# Side chains at a nanobody's interface with a DUF4176 protein

The target is a DUF4176 domain-containing protein from Pseudobutyrivibrio, possibly a single domain of it. The site combines strands, adjoining loops and a little helix, and the binder is a 125-residue nanobody.

Target sequence: MENKKWLPLGSVVILDGGIQKLMIVSRGMVIPIRGKEYMFEYGGCVYPQGLVSDRVFYFNEEDIQEVVFKGFADVDDERMEKNLNKWIAEKNIERGKVKLLKGKEQ

Starting nanobody: QVQLVESGGGSVQAGGSLRLSCAASGRTDSLDYVAWFRQAPGKERENVAVIDLRLGTTYYAESVKGRFTISRDNAKNTVYLQMNSLKPEDTAVYYCAALGPGRFPRRFPEDWDYWGQGTQVTVSS

The two are predicted to dock like this:
């Protein structure tokens, strides 16, 4: 995890078995599921509709079938990538899986 | 609880049309997506079409694109599958499925929360 390469914000992906494209809008999310905190690597919104109705879907690198477009990344993104990797190593929060999200909404 | 009931199945000759209906009841205001799946004899259940109930956007499997149309009637809590130019390979049991908030819809049947009992569609040559 300390050397993880992150997709930049604005990247567009297709998840395994996914029906629409997602655009990555957040990275390193802590999500409470049934009383326990989990870390998800990415949050995405439906492309091209964007962040409508505040719908964000959480997933990890292993859930990605295809990267359709790799977003913009410069030295600011490199700094953020280092910060994300340091944060993950320090917090030791269990990594979530998409299966855990089934039934999350009450 | 959400209940889904399919109707409109039947037998038709190749080239014909059928319209399937999926009537939803119960806590339907919590649904985000409705899909049609189908299962032919000896095959796995496969996704045919999906509609996003909030945005109105639709998705179709390549094998039915241009021939099938998924749509909805919000006033009746009903989703339709209009099937035109039917082929013998469209013969299957058709299932309505629904998904609540918090999850991105995928073509895998195990991801979907609610299911109807299915309706048979038979297309003869």
């Amino acid at each position: 995890m300390e050397n993880k390469k992150w997709l930049p914000l604005g990247s567009v992906v297709i998840l395994d078995g996914g029906i629409q494209k997602l655009m990555i809008v957040s990275r390193g999310m802590v999500i409470p599921i049934r009383g326990k905190e989990y870390m998800f690597e990415y949050g995405g919104c439906v492309y091209p509709q964007g962040l409508v109705s505040d719908r964000v879907f959480y997933f990890n690198e292993e859930d990605i079938q295809e990267v359709v477009f790799k977003g913009f990344a410069d030295v600011d993104d490199e700094r953020m990538e280092k910060n994300l990797n340091k944060w993950i190593a320090e917090k030791n929060i269990e990594r979530g899986k998409v299966k855990l999200l089934k039934g999350k909404e009450q | 609880q959400v209940q889904l009931v399919e109707s409109g199945g039947g037998s038709v000759q190749a080239g014909g049309s059928l319209r399937l209906s999926c009537a939803a009841s119960g806590r339907t205001d919590s649904l985000d997506y409705v899909a049609w799946f189908r299962q032919a004899p000896g095959k796995e259940r496969e996704n045919v079409a999906v509609i996003d109930l909030r945005l109105g956007t639709t998705y179709y499997a390549e094998s039915v694109k241009g021939r099938f149309t998924i749509s909805r009637d919000n006033a009746k809590n009903t989703v339709y599958l209009q099937m035109n130019s039917l082929k013998p390979e469209d013969t299957a049991v058709y299932y309505c499925a629904a998904l609540g908030p918090g999850r991105f819809p995928r073509r895998f049947p195990e991801d979907w929360d609610y299911w109807g009992q299915g309706t048979q569609v038979t297309v003869s040559s």

Numbering runs sequentially along each chain, without an antibody scheme. All structures and binding effects here are computed, and none is measured. Each trial makes substitutions in the binder and is compared with the running best, initially the starting nanobody.

## Trial 1: Pro105 to Ser, Arg107 to Lys

In CDR3, Pro105 rests against target Ile19, and Arg107 forms a backbone-to-backbone hydrogen bond with target Gly17. The pair is predicted to impair binding severely, leaving no reliable pose. Losing proline's rigidity may unsettle the loop, though either substitution could be responsible.

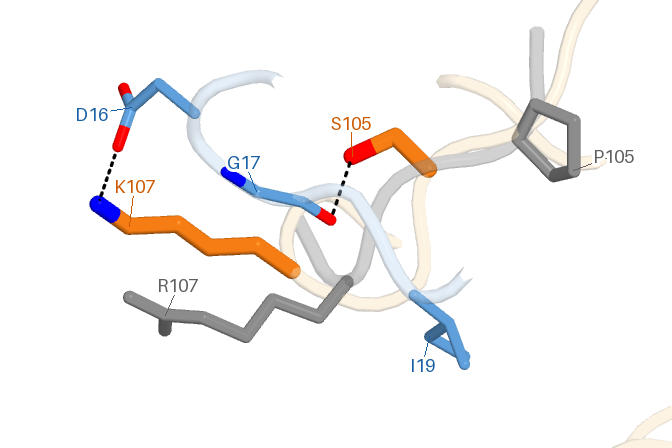
Pro105 to Ser and Arg107 to Lys near target Asp16, Gly17 and Ile19, with old side chains gray, new ones orange and target residues blue. In every panel, a dashed line is a polar contact in that particular model; the text follows the consensus of the predictions, so the two can differ.

## Trial 2: Arg54 to Lys, Asp111 to Tyr

Arg54 in CDR2 lies against the like-charged target Arg55, while Asp111 in CDR3 grazes target Lys102. Predicted binding is essentially unchanged. Lys54 keeps a positive charge against Arg55, and Tyr111 reaches target Val98. Binder Tyr33 loses its hydrogen bond to Arg55, so gains and losses may cancel.

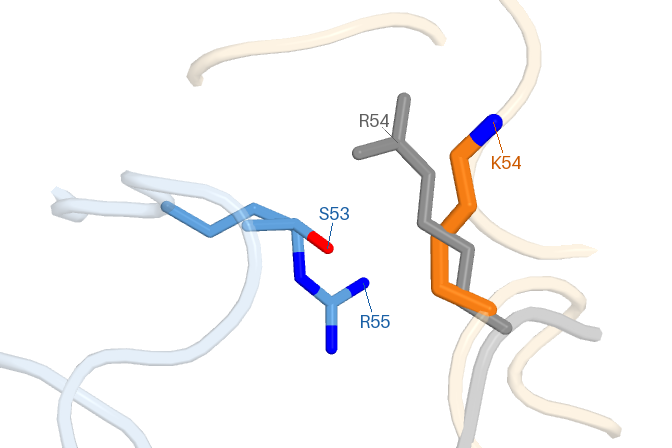
Arg54 to Lys beside target Ser53 and Arg55.

## Trial 3: Arg106 to Asp

Arg106 in CDR3 hydrogen-bonds to the backbone of target Asp16 and touches Gly17. Reversing its charge is predicted to impair binding. Asp106 forms a salt bridge with target Lys102 but loses the hydrogen bond. An acid probably suits the neighborhood of Asp16 poorly.

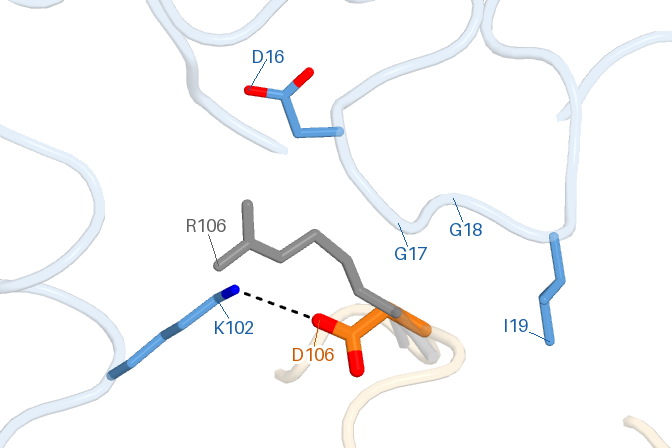
Arg106 to Asp with target Asp16, Gly17 and Lys102.

## Trial 4: Tyr33 to Phe, Phe108 to Leu

Tyr33 in CDR1 hydrogen-bonds to target Arg55, and Phe108 in CDR3 covers target Asp16 and Gly17. Together, the substitutions are predicted to impair binding. Phe33 meets target Phe57 but lacks the hydroxyl for the Arg55 bond, and Leu108 finds no lasting contact. Either loss could explain the result.

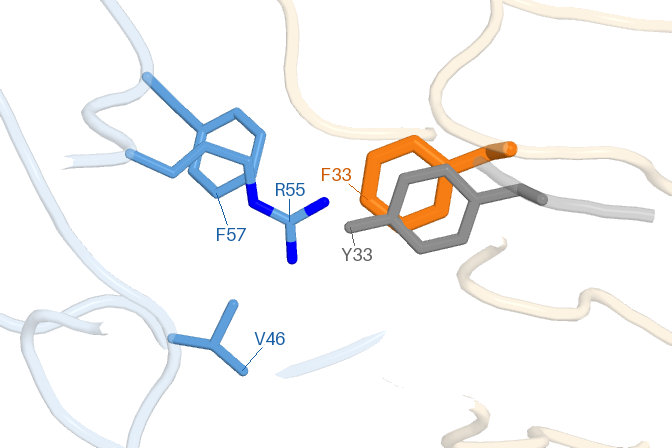
Tyr33 to Phe among target Val46, Arg55 and Phe57.

## Trial 5: Tyr33 to Ile, Pro101 to Ser

Tyr33 supplies its bond to target Arg55, whereas Pro101 in CDR3 only brushes target Glu105. This variant is predicted to impair binding greatly. Ile33 hardly reaches Arg55, Ser101 skims target Lys104, and binder Pro105 leaves target Ile19. Losing tyrosine's reach and hydroxyl is a plausible cause, though unproven by a paired change.

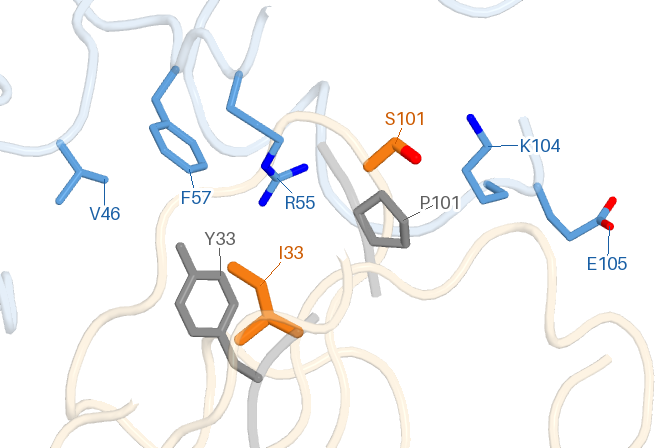
Tyr33 to Ile and Pro101 to Ser with target Arg55, Phe57, Lys104 and Glu105.

## Trial 6: Gly102 to Trp

Gly102 in CDR3 has no consistent target contact. Adding the large ring makes no appreciable difference to predicted binding. Trp102 lies against target Lys104 and Glu105, near the chain's end, where charged and probably mobile residues may offer little reward for burial.

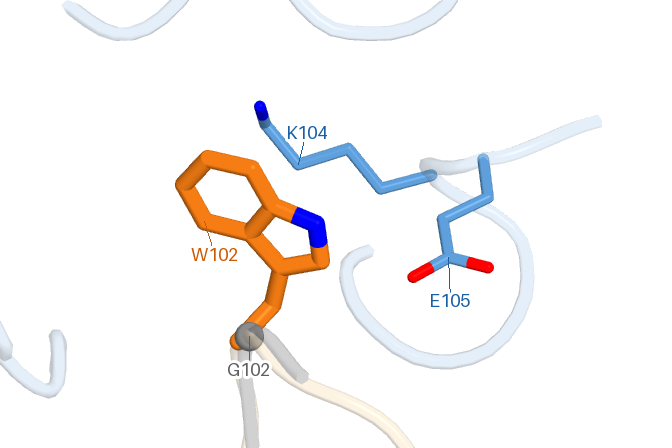
Gly102 to Trp near target Lys104 and Glu105.

## Trial 7: Arg107 to Pro

Arg107 touches target Gly17 and bonds to it through the backbone. Proline here is predicted to impair binding drastically, and no dependable pose emerges. Proline has no amide hydrogen and restricts backbone angles, either of which could disrupt the pairing with Gly17.

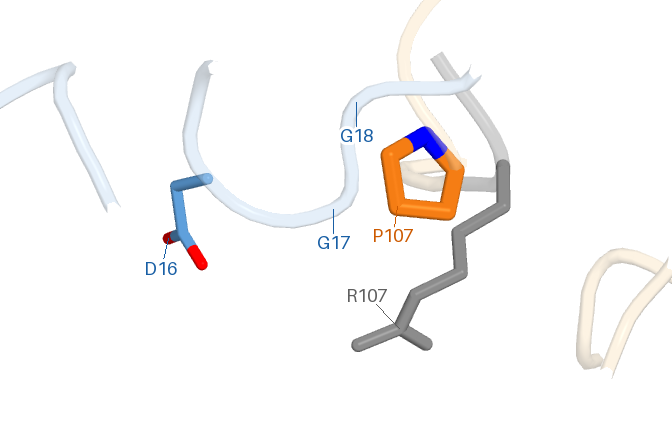
Arg107 to Pro beside target Asp16, Gly17 and Gly18.

## Trial 8: Tyr33 to Glu, Phe108 to Trp

The original rings engage target Arg55 and the Asp16–Gly17 stretch, respectively. Replacing both is predicted to impair binding severely, with no credible placement of the binder. Glutamate might pair with arginine in principle, but it gives up an aromatic surface, and tryptophan may be too bulky. Their effects cannot be separated.

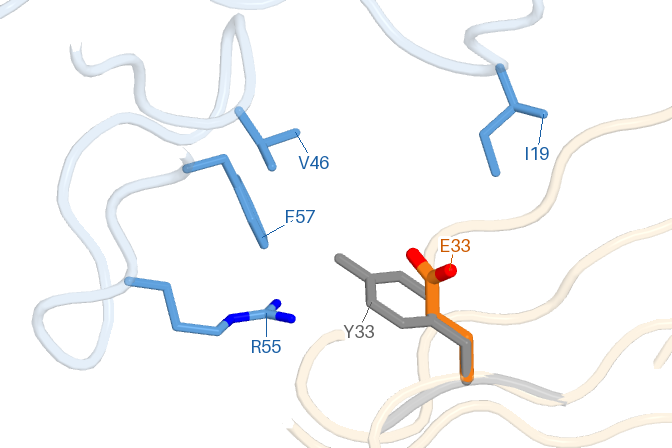
Tyr33 to Glu, overlaid on the earlier design's pose, with target Ile19, Val46, Arg55 and Phe57.

## Trial 9: Tyr33 to Phe, Pro105 to Asn

Tyr33 bonds to target Arg55, and Pro105 contacts target Ile19. These substitutions are predicted to impair binding greatly, and the pose becomes uncertain. Phe33 still allowed a pose in trial 4, which casts suspicion on placing flexible, polar asparagine against Ile19.

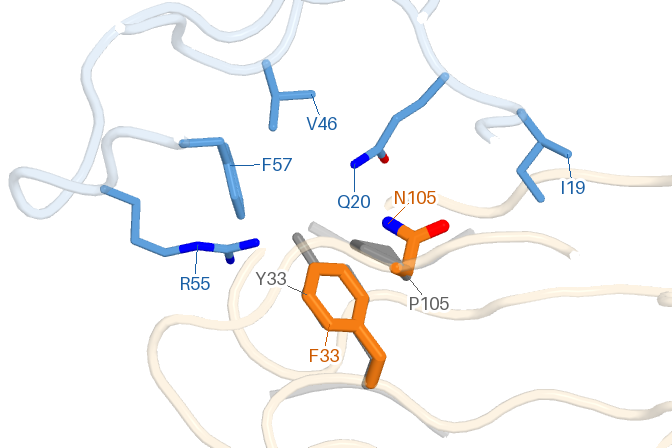
Tyr33 to Phe and Pro105 to Asn with target Ile19, Gln20, Arg55 and Phe57.

## Trial 10: Pro101 to Gln

Pro101 makes only glancing contact with target Glu105. Binding is predicted to stay about the same. Gln101 has no persistent target partner, so this position appears peripheral. That tolerance hints that Ile33 was the greater problem in trial 5.

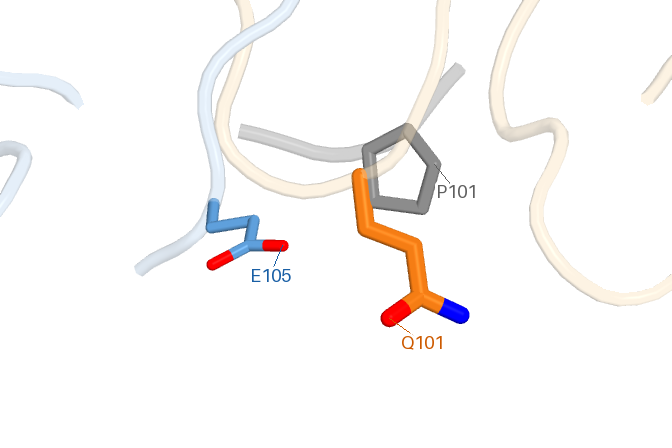
Pro101 to Gln near target Glu105.

## Trial 11: Asp52 to Tyr, Arg54 to Asp

In CDR2, Asp52 forms a salt bridge with target Arg55, and Arg54 sits against the same residue. The combination is predicted to impair binding severely and yields no trustworthy pose. An acid at 54 seemingly cannot make up for replacing Asp52 with a bulky, neutral ring, although neither change is tested alone.

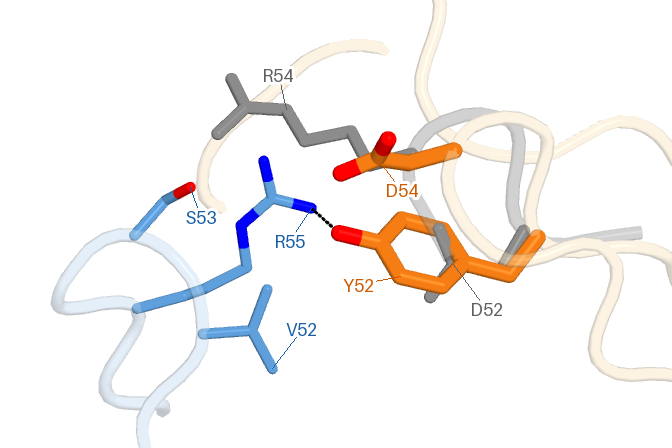
Asp52 to Tyr and Arg54 to Asp with target Val52, Ser53 and Arg55.

## Trial 12: Arg54 to Val

Arg54 holds its positive charge close to target Arg55. Valine is predicted to improve binding, and this design becomes the running best. Val54 keeps the Arg55 contact, probably without the repulsion that lysine would also bring. Nearby, binder Asp52 gains a hydrogen bond to target Gln20, Tyr33 meets target Phe57, and binder Leu55 reaches target Val46.

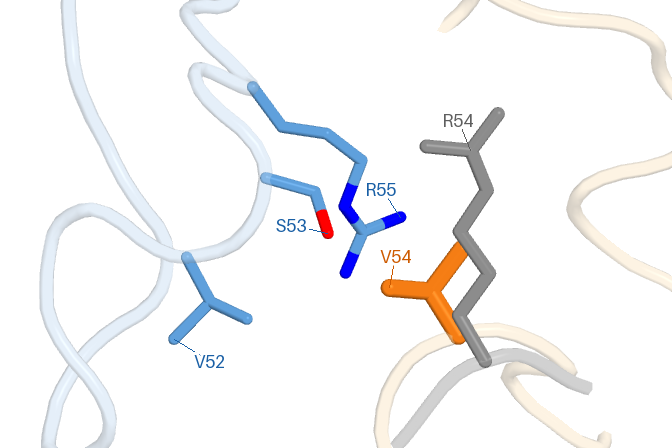
Arg54 to Val beside target Val52, Ser53 and Arg55.

## Trial 13: Val54 to Leu, Phe108 to Tyr

Val54 touches target Arg55, and Phe108 lies over target Asp16 and Gly17. The pair is predicted to improve binding, so both are carried into the running best. Leu54 extends its contact to target Val52 and Ser53, while Tyr108 keeps the ring contacts and hydrogen-bonds to Asp16. Binder Asp32 also gains a salt bridge with Arg55. Longer reach and the added hydroxyl may both help.

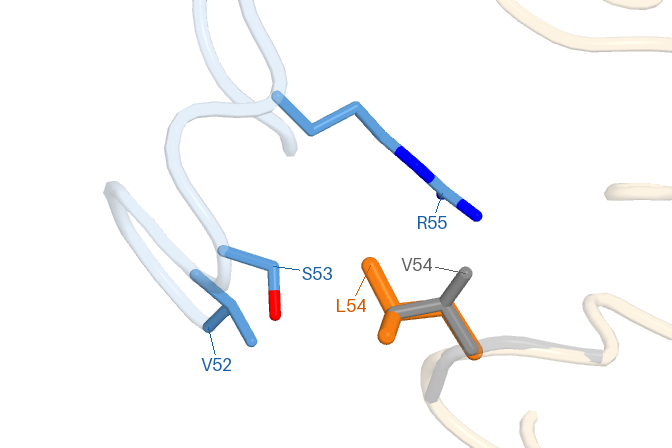
Val54 to Leu against target Val52, Ser53 and Arg55.

## Trial 14: Phe104 to Val

Phe104 in CDR3 nestles among target Leu15, Gly18, Gln20, Leu22 and Phe57. Shrinking it is predicted to impair binding. Val104 retains only Leu15 and Phe57, and binder Tyr33 and Asp52 lose their hold on Gln20. Valine probably underfills this largely hydrophobic patch.

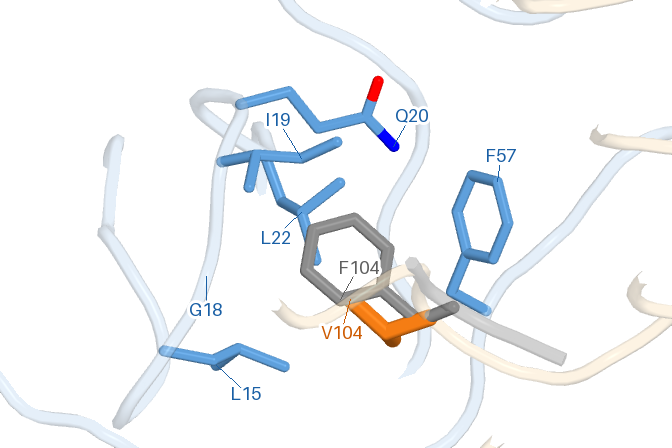
Phe104 to Val among target Leu15, Gln20, Leu22 and Phe57.

## Trial 15: Leu55 to Ile, Phe104 to Val

Binder Leu55 in CDR2 touches target Val46, Gln49 and Val52, while Phe104 occupies the patch around target Leu15. Changing both is predicted to impair binding greatly. Ile55 keeps only Gln49, and Val104 misses Gly18 and Gln20. Since Val104 alone costs less, isoleucine's different branching likely adds to the damage.

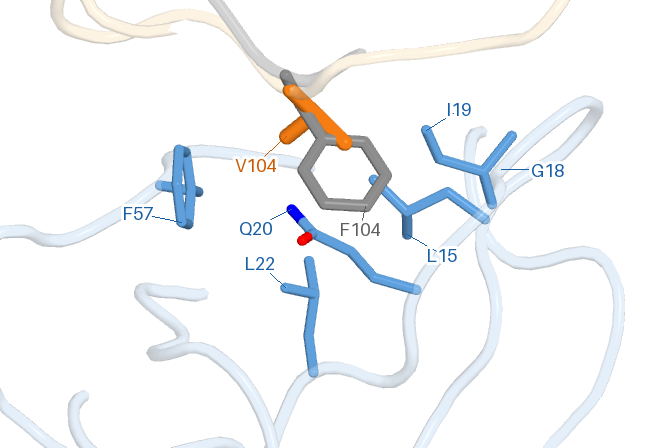
Phe104 to Val with target Leu15, Gly18, Gln20, Leu22 and Phe57.

## Trial 16: Asp52 to Thr, Tyr108 to His

Asp52 bonds to target Gln20 and Arg55, and Tyr108 to target Asp16. The variant is predicted to impair binding severely, with no convincing pose. Threonine cannot form the salt bridge, and histidine is shorter than tyrosine, so either could be responsible.

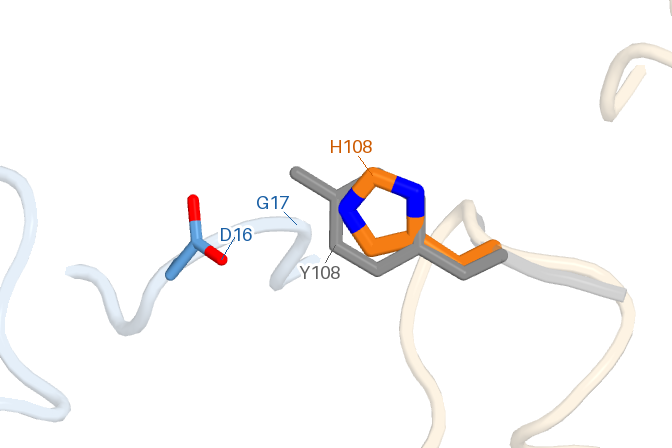
Tyr108 to His near target Asp16 and Gly17.

## Trial 17: Leu31 to Ile, Arg103 to Tyr

Leu31 in CDR1 has no stable target contact, and Arg103 in CDR3 leans on target Lys102. Predicted binding holds roughly level, and the running best stays. Ile31 remains unengaged, while Tyr103 spreads across target Val98, Leu101 and Lys102. The contacts do not explain why this brings no gain.

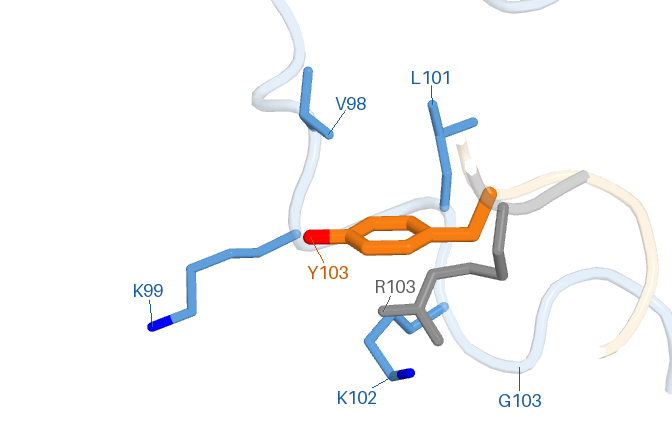
Arg103 to Tyr with target Val98, Leu101 and Lys102.

## Trial 18: Leu54 to Val, Phe104 to Val

Leu54 spans target Val52, Ser53 and Arg55, and Phe104 sits against target Leu15 and its neighbors. The two valines are predicted to impair binding. Val54 keeps only Arg55, and Val104 only Leu15 and Phe57. The outcome resembles trial 14, so Val104 could account for it alone.

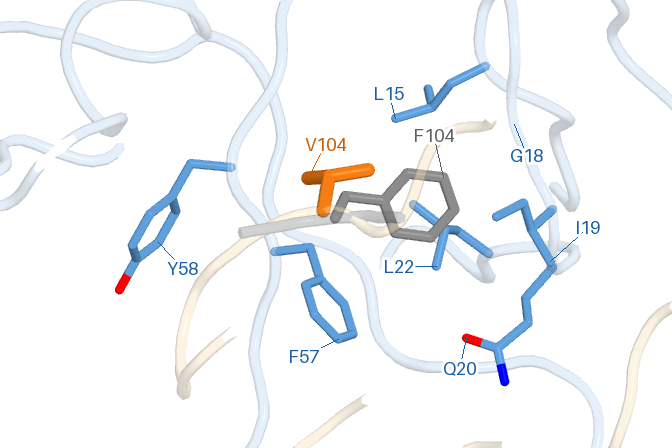
Phe104 to Val beside target Leu15, Leu22, Phe57 and Tyr58.

## Trial 19: Phe104 to Gln, Arg107 to Leu

Phe104 contacts the patch around target Leu15, and Arg107 pairs with the backbone of target Gly17. This pair is predicted to impair binding. Leu107 preserves the backbone bond and touches target Ile19. Gln104 reaches Leu15, Leu22 and Phe57 but loses Gly18 and Gln20. A polar amide among hydrophobic residues is the likelier cause, though it is not isolated.

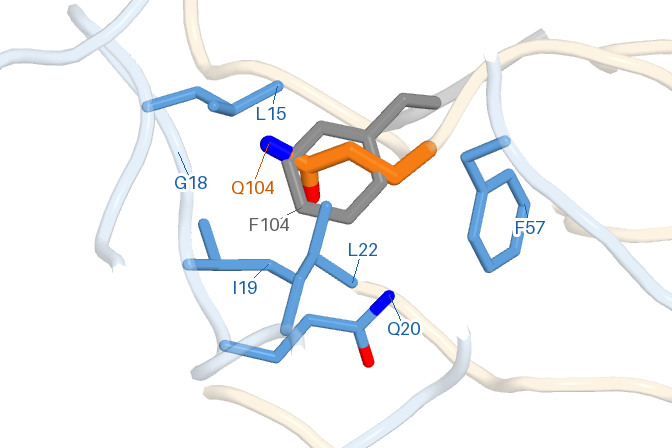
Phe104 to Gln among target Leu15, Gln20, Leu22 and Phe57.

## What this target wants from a binder

The best design comes from trial 13 and differs from the start by Arg54 to Leu and Phe108 to Tyr. It is predicted to bind far better than the starting nanobody, with a confidently modelled interface.

Final nanobody: QVQLVESGGGSVQAGGSLRLSCAASGRTDSLDYVAWFRQAPGKERENVAVIDLLLGTTYYAESVKGRFTISRDNAKNTVYLQMNSLKPEDTAVYYCAALGPGRFPRRYPEDWDYWGQGTQVTVSS

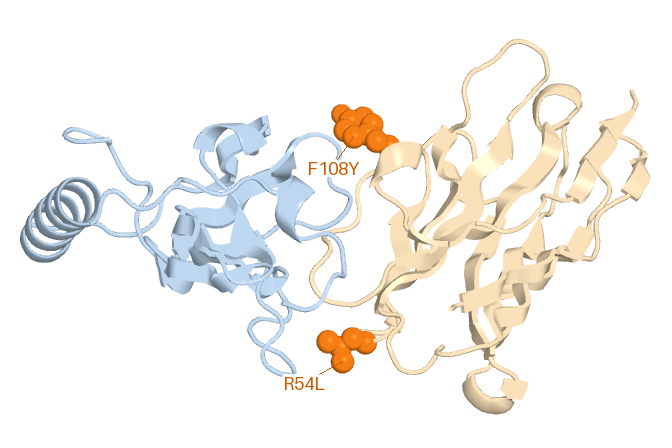
The final complex, with the target pale blue, the binder pale orange and side chains that differ from the start as orange spheres.

Around target Arg55, the predictions favor binder Asp32 and Asp52 for salt bridges, Tyr33 for its ring and hydroxyl, and an uncharged, aliphatic residue at 54. Binder Leu55 extends this surface toward target Val46 and Val52.

In CDR3, they favor a large hydrophobic ring, Phe104, against target Leu15, Leu22 and Phe57, with Pro105 beside target Ile19. Along target Asp16 and Gly17, they favor positive Arg106, a residue at 107 that preserves the backbone hydrogen bond, and Tyr108. Support for positions 33, 52, 55, 105 and 108 comes from paired substitutions and is less certain.

The predictions argue against a positive charge at binder position 54, a small or polar residue at 104, an acid at 106 and proline at 107. The substitutions that add contacts toward the target's C-terminal end bring no predicted gain.